Reading the interface of a minibinder for single-stranded DNA-binding protein

The binder covers a stretch of beta strands and adjoining loops on its target, single-stranded DNA-binding protein. This surface mixes aromatic and aliphatic side chains with polar and charged ones, and the 80-residue minibinder lays two helices across it.

Target sequence: MNETMVCVVGNVATQPVCRELSTGSSARFRLAVTSRYWDREKNEWTDGHTNFFTVWARRTLAANVASSVSLGDPVVVQGRLKVRTEQRDGQSWASADVDAVAIGHDLSRGTSAFRRTPRGEAPGADRSPSQPEPAWETPPPGERLDPASELRPEPAGVT

Starting binder sequence: HHSLGWYIRKAAAERRVDRNLRRLKKVVRQYAGTFGQIMKVKGLSGRPSPALLRRHFELHHLLDEAMADHFEAVDALDAV

Structure prediction before any mutation:
């Protein structure tokens, strides 16, 4: 395998829009990866250099991105990297494209709500009500004294 | 083995690449600038103004054009 797989973390720099093509759904957005530095004159963190990646999403991922991700959102993109570099007379430019395999919100920067893609709703498909989060909302067994004192948001009980 | 006409075409193609690269770099700086302003406002839990969002959207399309123009110029130079 000669593909370059990368994981790129940054902020959505354009609003993703899903378009229907003859080959299926497609969406494109730019992802900004910005260095930051302390600006002593302004006494604040200041954005430094920003690298922009163009992210391509296809088929089901395209629709899900367009429904889930907005301008400014912190995201993680996993996919195949393609780079075109041009250099002449000490001047250079590089464009970087990522053909995305997976995209998600960067949960180190906030929360996100998950909804499973409806395709699994075919007739006869498993109709288990949306199971509550299993053990993550309850403490492990042991010295936890009072399950109610563990206080759980009520995500269980939704279908 | 190159004619005078070839050197003239090559120099013109080189100037086109240089021009497009300068424009591309300028557009990227402006695009990064408007995005930085958007992120600063969102970091303060504010909403970016419609004018800021419109300018950023315009720069997004200008960036697409500038990249395409630059790489077309590079391809034309390579073909000389």
């Amino acid at each position: 395998m000669n593909e370059t797989m990368v994981c790129v973390v940054g902020n959505v720099a354009t609003q993703p829009v899903c378009r229907e093509l003859s080959t299926g759904s497609s969406a494109r957005f730019r992802l900004a990866v910005t260095s930051r530095y302390w600006d002593r004159e302004k006494n604040e963190w200041t954005d430094g250099h920003t690298n922009f990646f163009t992210v391509w999403a296809r088929r089901t991922l395209a629709a899900n991105v367009a429904s889930s991700v907005s301008l400014g959102d912190p995201v993680v993109v996993q996919g195949r990297l393609k780079v075109r570099t041009e250099q002449r007379d000490g001047q250079s430019w590089a464009s970087a494209d990522v053909d995305a395999v997976a995209i998600g919100h960067d949960l180190s920067r906030g929360t996100s709500a998950f909804r499973r893609t409806p395709r699994g709703e075919a007739p006869g498909a498993d109709r288990s009500p949306s199971q509550p989060e299993p053990a993550w909302e309850t403490p492990p067994p042991g010295e936890r004294l009072d399950p109610a004192s563990e206080l759980r948001p009520e995500p269980a009980g939704v279908t | 083995h190159h004619s005078l006409g070839w050197y003239i075409r090559k120099a013109a193609a080189e100037r086109r690449v240089d021009r497009n690269l300068r424009r591309l770099k300028k557009v990227v700086r402006q695009y990064a600038g408007t995005f930085g302003q958007i992120m600063k406002v969102k970091g303060l839990s504010g909403r970016p103004s419609p004018a800021l969002l419109r300018r950023h959207f315009e720069l997004h399309h200008l960036l697409d054009e500038a990249m395409a123009d630059h790489f077309e110029a590079v391809d034309a130079l390579d073909a000389v």

All structures and outcomes here are computed predictions, and none has been confirmed by experiment. Each candidate makes one mutation in the incumbent, the best design so far, and replaces it only by ranking higher. Mutations always refer to the binder.

1. Problem: What does F71->L do when it puts a smaller hydrophobic side chain on helix 2? Solution: The candidate ranks far lower, and the starting design stays. F71 lies against target R84, E86, W93 and S95, whereas the leucine variant cannot be placed reliably on the target. A broad, flat ring probably covers these strand residues in a way that branched leucine cannot.

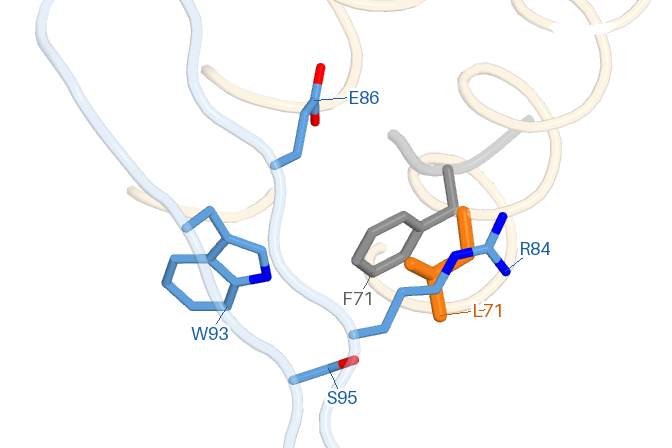
F71->L with target R84, E86, W93 and S95, showing the old side chain in gray, the new one in orange and target residues in blue. These views use one predicted model apiece and draw its polar contacts as dashes; only those that persist from model to model count as bonds in the text.

2. Problem: How does the design respond to A32->W, a large increase in size on helix 1? Solution: The modelled interface deteriorates sharply, so alanine is kept. Binder A32 rests against target F52, and with tryptophan there is no dependable binding arrangement. The likely reason is that the helix passes too close to the target here to admit an indole ring.

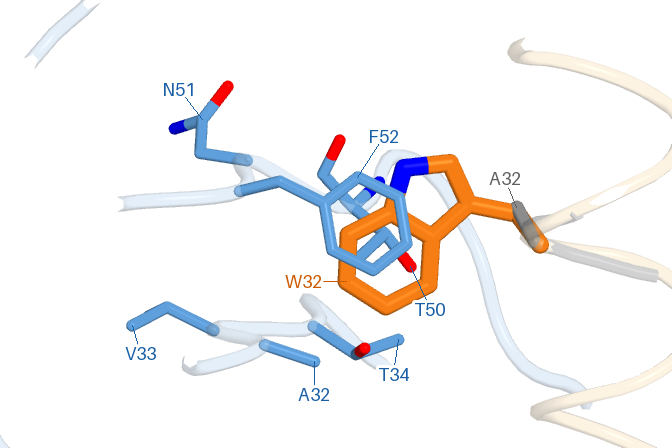
A32->W, laid onto the earlier design's pose, with target A32, V33, T34, T50, N51 and F52.

3. Problem: D64->E keeps a negative charge on helix 2 and adds one methylene group. What follows? Solution: Predicted binding is greatly reduced, and the mutation is dropped. D64 forms salt bridges with target R28 and R30, while the glutamate variant's position on the target is uncertain. Since the charge is the same, the reach and orientation of the carboxylate seem to matter.

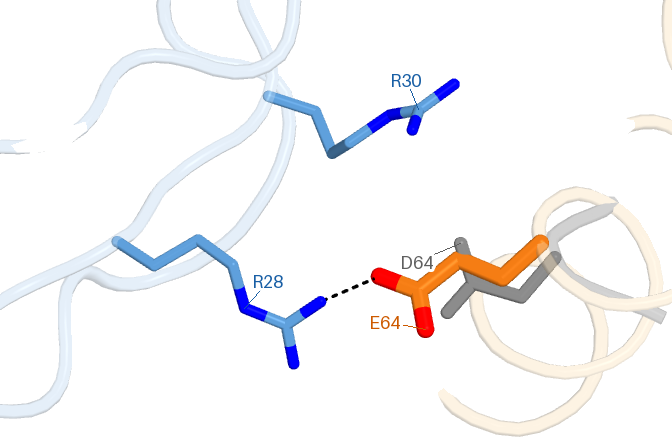
D64->E beside target R28 and R30.

4. Problem: What is the effect of L24->D, which trades a hydrophobic residue on helix 1 for an acid? Solution: It is predicted to diminish binding severely, and the incumbent stands. L24 touches target W93, but the aspartate variant yields no trustworthy complex. Aspartate holds its charge close to the backbone and is a poor helix former, either of which could be costly beside this aromatic ring.

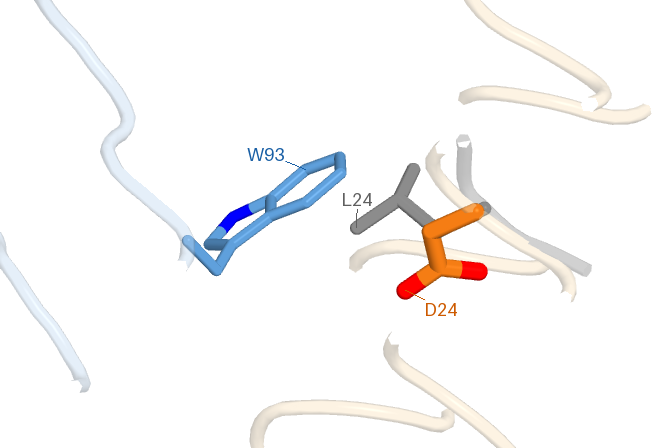
L24->D next to target W93.

5. Problem: Y31->F removes a hydroxyl from a ring on helix 1. Where does this candidate rank? Solution: It ranks higher and becomes the incumbent. Y31 hydrogen-bonds to the backbone of target A13 and lies against A13, R30 and F52. F31 gives up that bond and settles against target A13, T14 and F52. Elsewhere, binder H70 gains a hydrogen bond to target E86, while binder H60 and L63 lose contacts with target R30. The ring may seat better without a hydroxyl to satisfy, though these mixed changes leave the cause open.

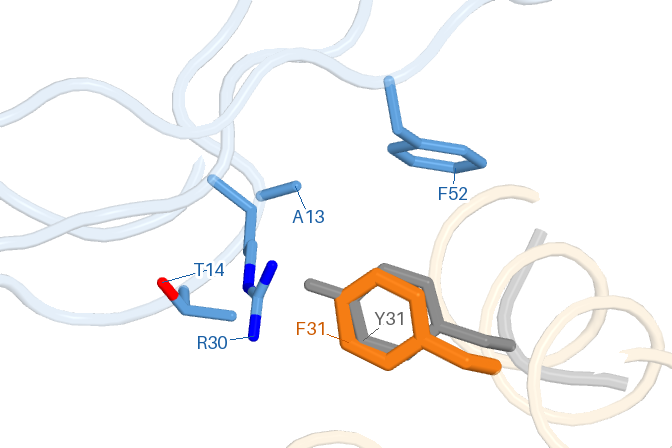
Y31->F among target A13, T14, R30 and F52.

6. Problem: With F31 carried forward, what happens when D64->W puts a large aromatic residue on helix 2? Solution: The candidate ranks far below the incumbent and is discarded. The aspartate pairs with target R28 and R30, whereas the tryptophan variant has no well-defined placement. Tryptophan cannot form those salt bridges, and its bulk may also crowd the arginines.

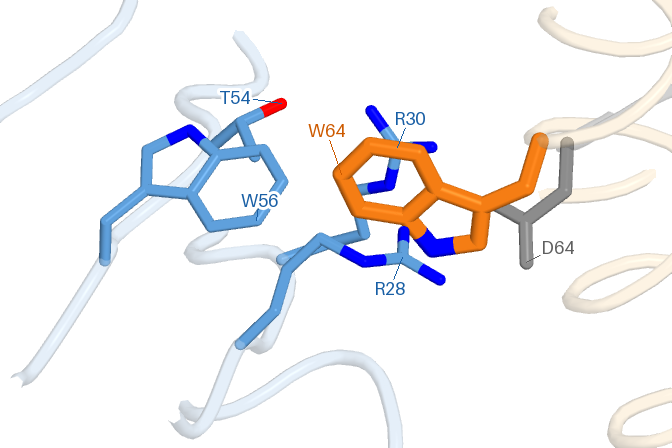
D64->W, superposed on the earlier design's pose, with target R28, R30, T54 and W56.

7. Problem: How does F35->L, from aromatic to aliphatic on helix 1, affect the design? Solution: Predicted binding is reduced, so F35 remains. Phenylalanine spans target N11, V12, A13, A32 and L71, while leucine meets target A13 and F52. Binder V28 and I38 pick up contacts with target F52 and L71 respectively, but binder V17 and H70 lose theirs with target R88 and E86. Leucine apparently fills this junction of strand and loop less completely.

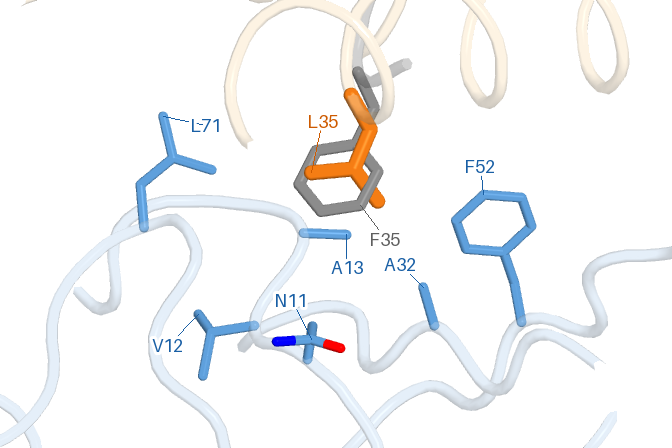
F35->L with target N11, V12, A13, A32, F52 and L71.

8. Problem: What comes of F71->P on helix 2? Solution: The modelled interface deteriorates greatly, and the incumbent is retained. F71 here contacts target R84, E86 and S95, and the proline variant cannot be positioned with confidence. Proline removes the aromatic surface and lacks the backbone amide hydrogen that a helix uses, so it probably harms both packing and helix shape.

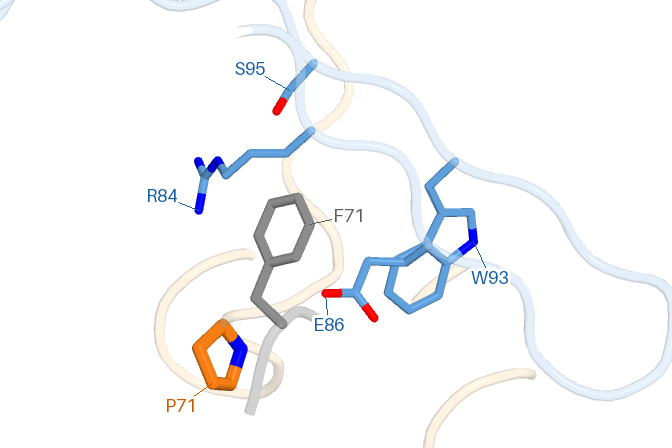
F71->P near target R84, E86, W93 and S95.

9. Problem: L24->R brings a long, positively charged side chain to helix 1. How does it fare? Solution: Predicted binding is essentially unchanged, and leucine stays. Where L24 leans on target W93, arginine only grazes W93, A94 and S95. Binder K42 gains contact with target G72, and binder H70 exchanges its hydrogen bond to target E86 for contact with W93. Leucine is therefore replaceable, and arginine may be tolerated better than aspartate because it favors helices and carries its charge on a flexible stem.

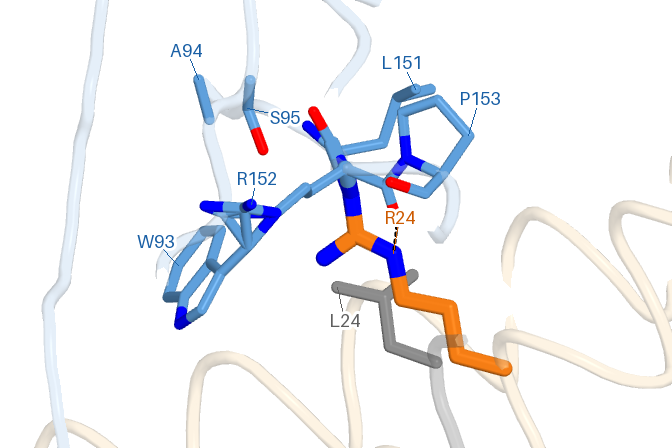
L24->R with target W93, A94, S95, L151, R152 and P153.

10. Problem: What does D64->E do now that the incumbent carries F31? Solution: It ranks lower, though less drastically than before, and is again set aside. This time the contacts can be compared: D64 bridges to target R28 and R30, while E64 keeps only R28. This supports the inference that the shorter acid holds its charge where both arginines can reach it.

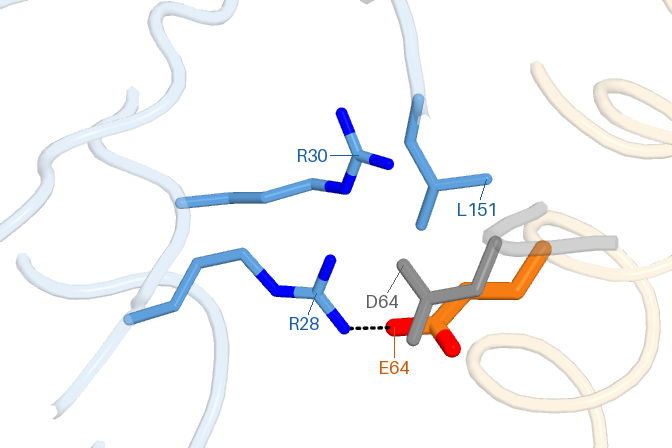
D64->E with target R28, R30 and L151.

11. Problem: How does F31->P, within helix 1, compare with the incumbent? Solution: It is predicted to diminish binding greatly, so F31 is kept. The ring touches target A13, T14 and F52, of which proline retains only F52. Binder F35 and H60 gain contacts, while binder M39 loses target N11 and binder H56 loses target L71. The rearrangement suggests a distorted helix in addition to lost coverage of the target loop.

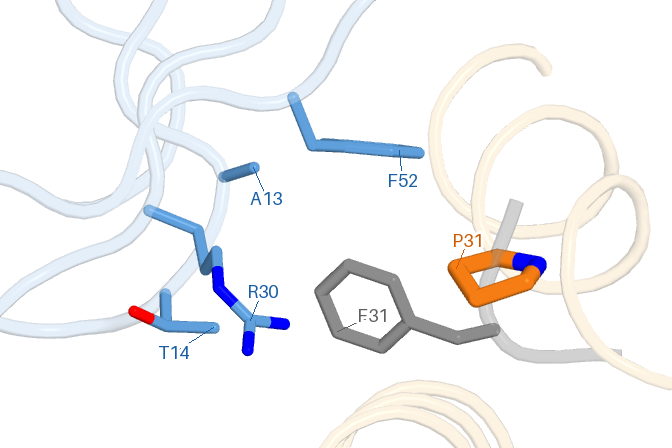
F31->P beside target A13, T14, R30 and F52.

12. Problem: M39->T places a shorter, polar residue on helix 1. What is the result? Solution: The modelled interface deteriorates, and methionine stays. M39 extends to target N11 and G72, whereas T39 makes no consistent contact with the target. Threonine is presumably too short to cross the gap.

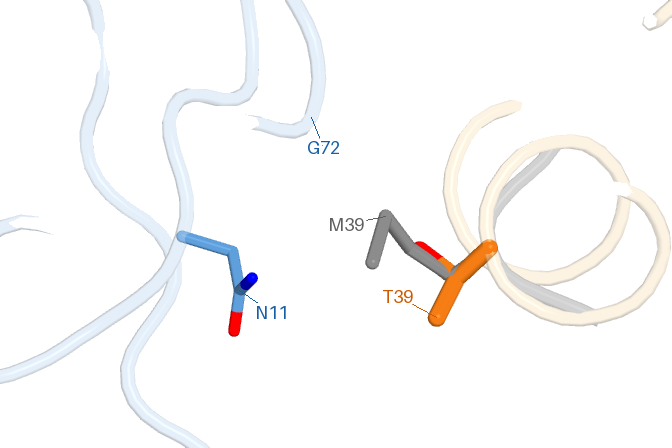
M39->T with target N11 and G72.

13. Problem: What happens when M67->E introduces an acid on helix 2? Solution: Predicted binding is improved, and E67 joins F31 in the incumbent. M67 only brushes target R30 and S95, but glutamate forms a salt bridge with R30. Binder L63 also regains contact with that arginine, while binder V17 and H70 lose contacts with target R88 and E86. The gain plausibly comes from giving a loosely engaged position a charge that complements its neighbor.

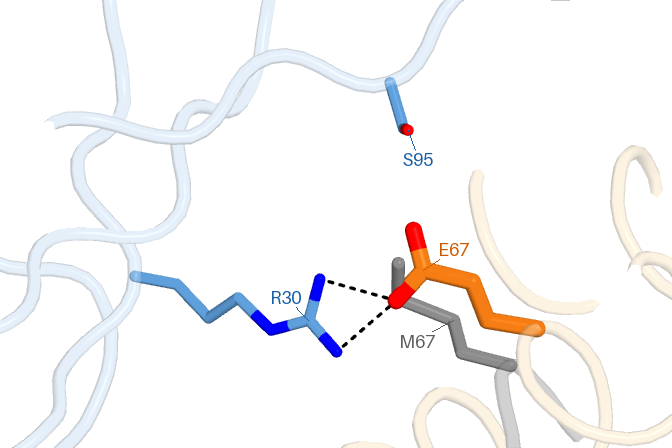
M67->E next to target R30 and S95.

14. Problem: Where does F31->L, which keeps this helix 1 position hydrophobic, rank? Solution: It ranks lower and is not carried forward. Leucine holds on to target F52 but loses the ring's contacts with A13 and T14. Binder H60 gains hydrogen bonds to target R30 and the A13 backbone, evidently without making up the difference. Because leucine suits helices, the result suggests that the ring's reach toward the loop matters in itself.

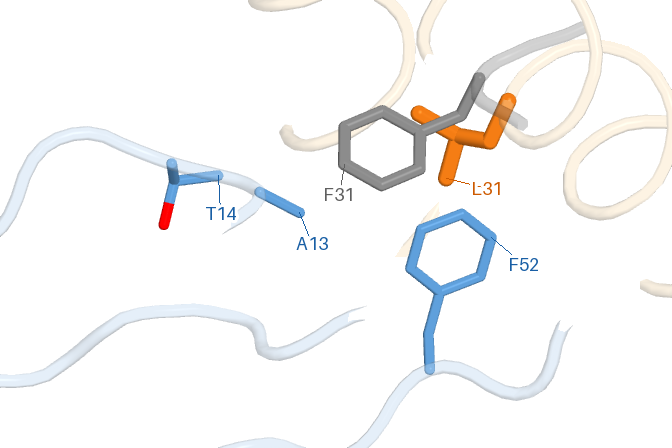
F31->L among target A13, T14 and F52.

15. Problem: E67->K reverses a charge on helix 2. How does the design respond? Solution: Predicted binding is reduced, so E67 remains. Lysine forms a hydrogen bond with target S95 and a salt bridge with target D97, and binder H70 regains its bond to target E86. However, the salt bridge to target R30 gives way to a close approach of positive charges, which appears to outweigh the new interactions.

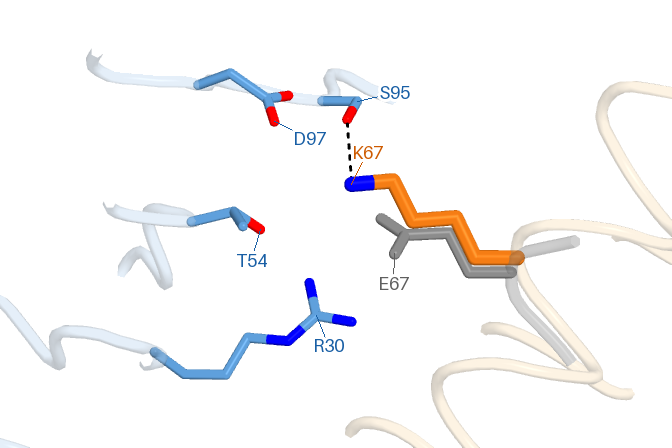
E67->K with target R30, T54, S95 and D97.

16. Problem: What does F71->W do by enlarging the aromatic side chain on helix 2? Solution: It is predicted to boost binding, and the candidate becomes the incumbent. W71 keeps the contacts of F71 with target R84, E86 and S95, adds T85 and W93, and hydrogen-bonds to S95. Binder E67 also gains a hydrogen bond to target S95, and binder F31 now touches target R30. The indole likely suits these strands because it offers a wider face together with a hydrogen-bond donor.

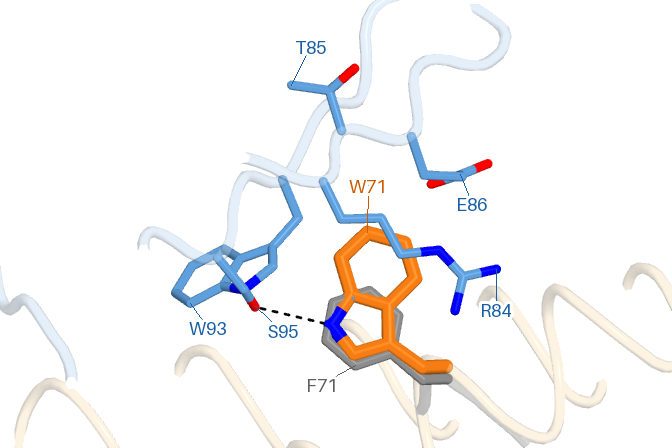
F71->W with target R84, T85, E86, W93 and S95.

17. Problem: What is the effect of E14->K, a charge reversal on helix 1? Solution: The candidate ranks about level with the incumbent, which is kept. Both glutamate and lysine lie against target R88, while binder F31 loses its contact with target R30. E14 has no salt bridge to R88 in the incumbent, which may explain why the sign of its charge matters little.

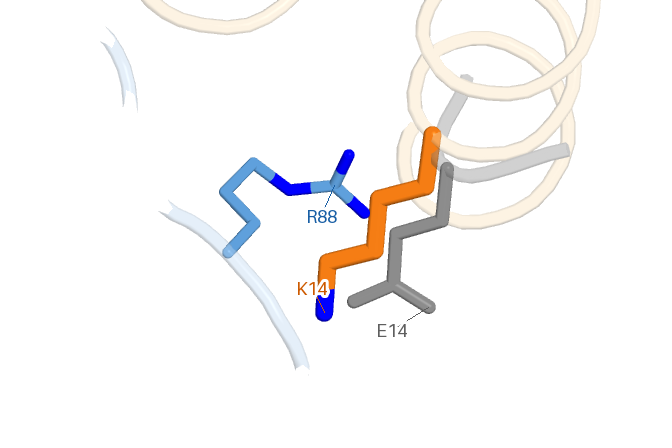
E14->K beside target R88.

The best design overall is candidate 16, which combines Y31->F, M67->E and F71->W. It ranks far higher than the start, and its interface is predicted with confidence.

Final binder sequence: HHSLGWYIRKAAAERRVDRNLRRLKKVVRQFAGTFGQIMKVKGLSGRPSPALLRRHFELHHLLDEAEADHWEAVDALDAV

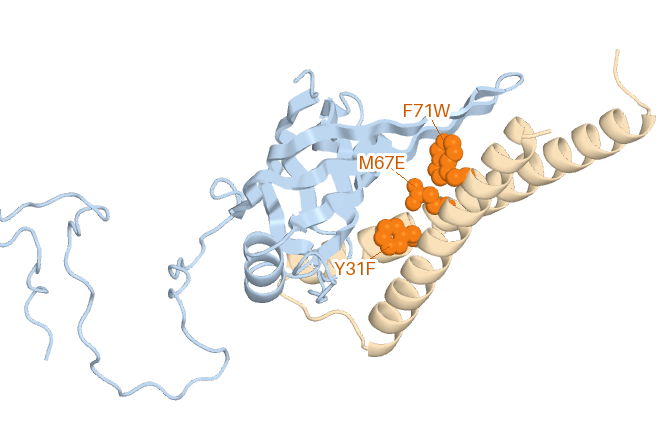
The whole final complex, with the target in pale blue, the binder in pale orange and the side chains that differ from the start as orange spheres.

On helix 1, the predictions favor hydrophobic side chains matched to the space available. Phenylalanine at binder position 31 reaches from target F52 to the A13 and T14 loop, and another at position 35 covers the patch around target V12 and L71. Leucine ranks lower at both. Binder position 32 favors small alanine over tryptophan, and position 39 favors the reach of methionine over threonine. There is more freedom at position 24, which takes leucine or arginine beside target W93, and at position 14, which takes either charge.

On helix 2, the predictions favor acids facing the target's arginines: aspartate at binder position 64 for target R28 and R30, and glutamate at 67 for R30. Position 71 calls for a broad aromatic side chain against target R84 to E86, W93 and S95, with tryptophan the best of those tried. Binder D18 and D75 also form modelled salt bridges, with target R88 and R84 respectively, though no candidate tests them. The changes to avoid, by these predictions, are proline in place of the contact rings, tryptophan at 32 or 64, a longer acid at 64, aspartate at 24, and a positive charge at 67 beside target R30.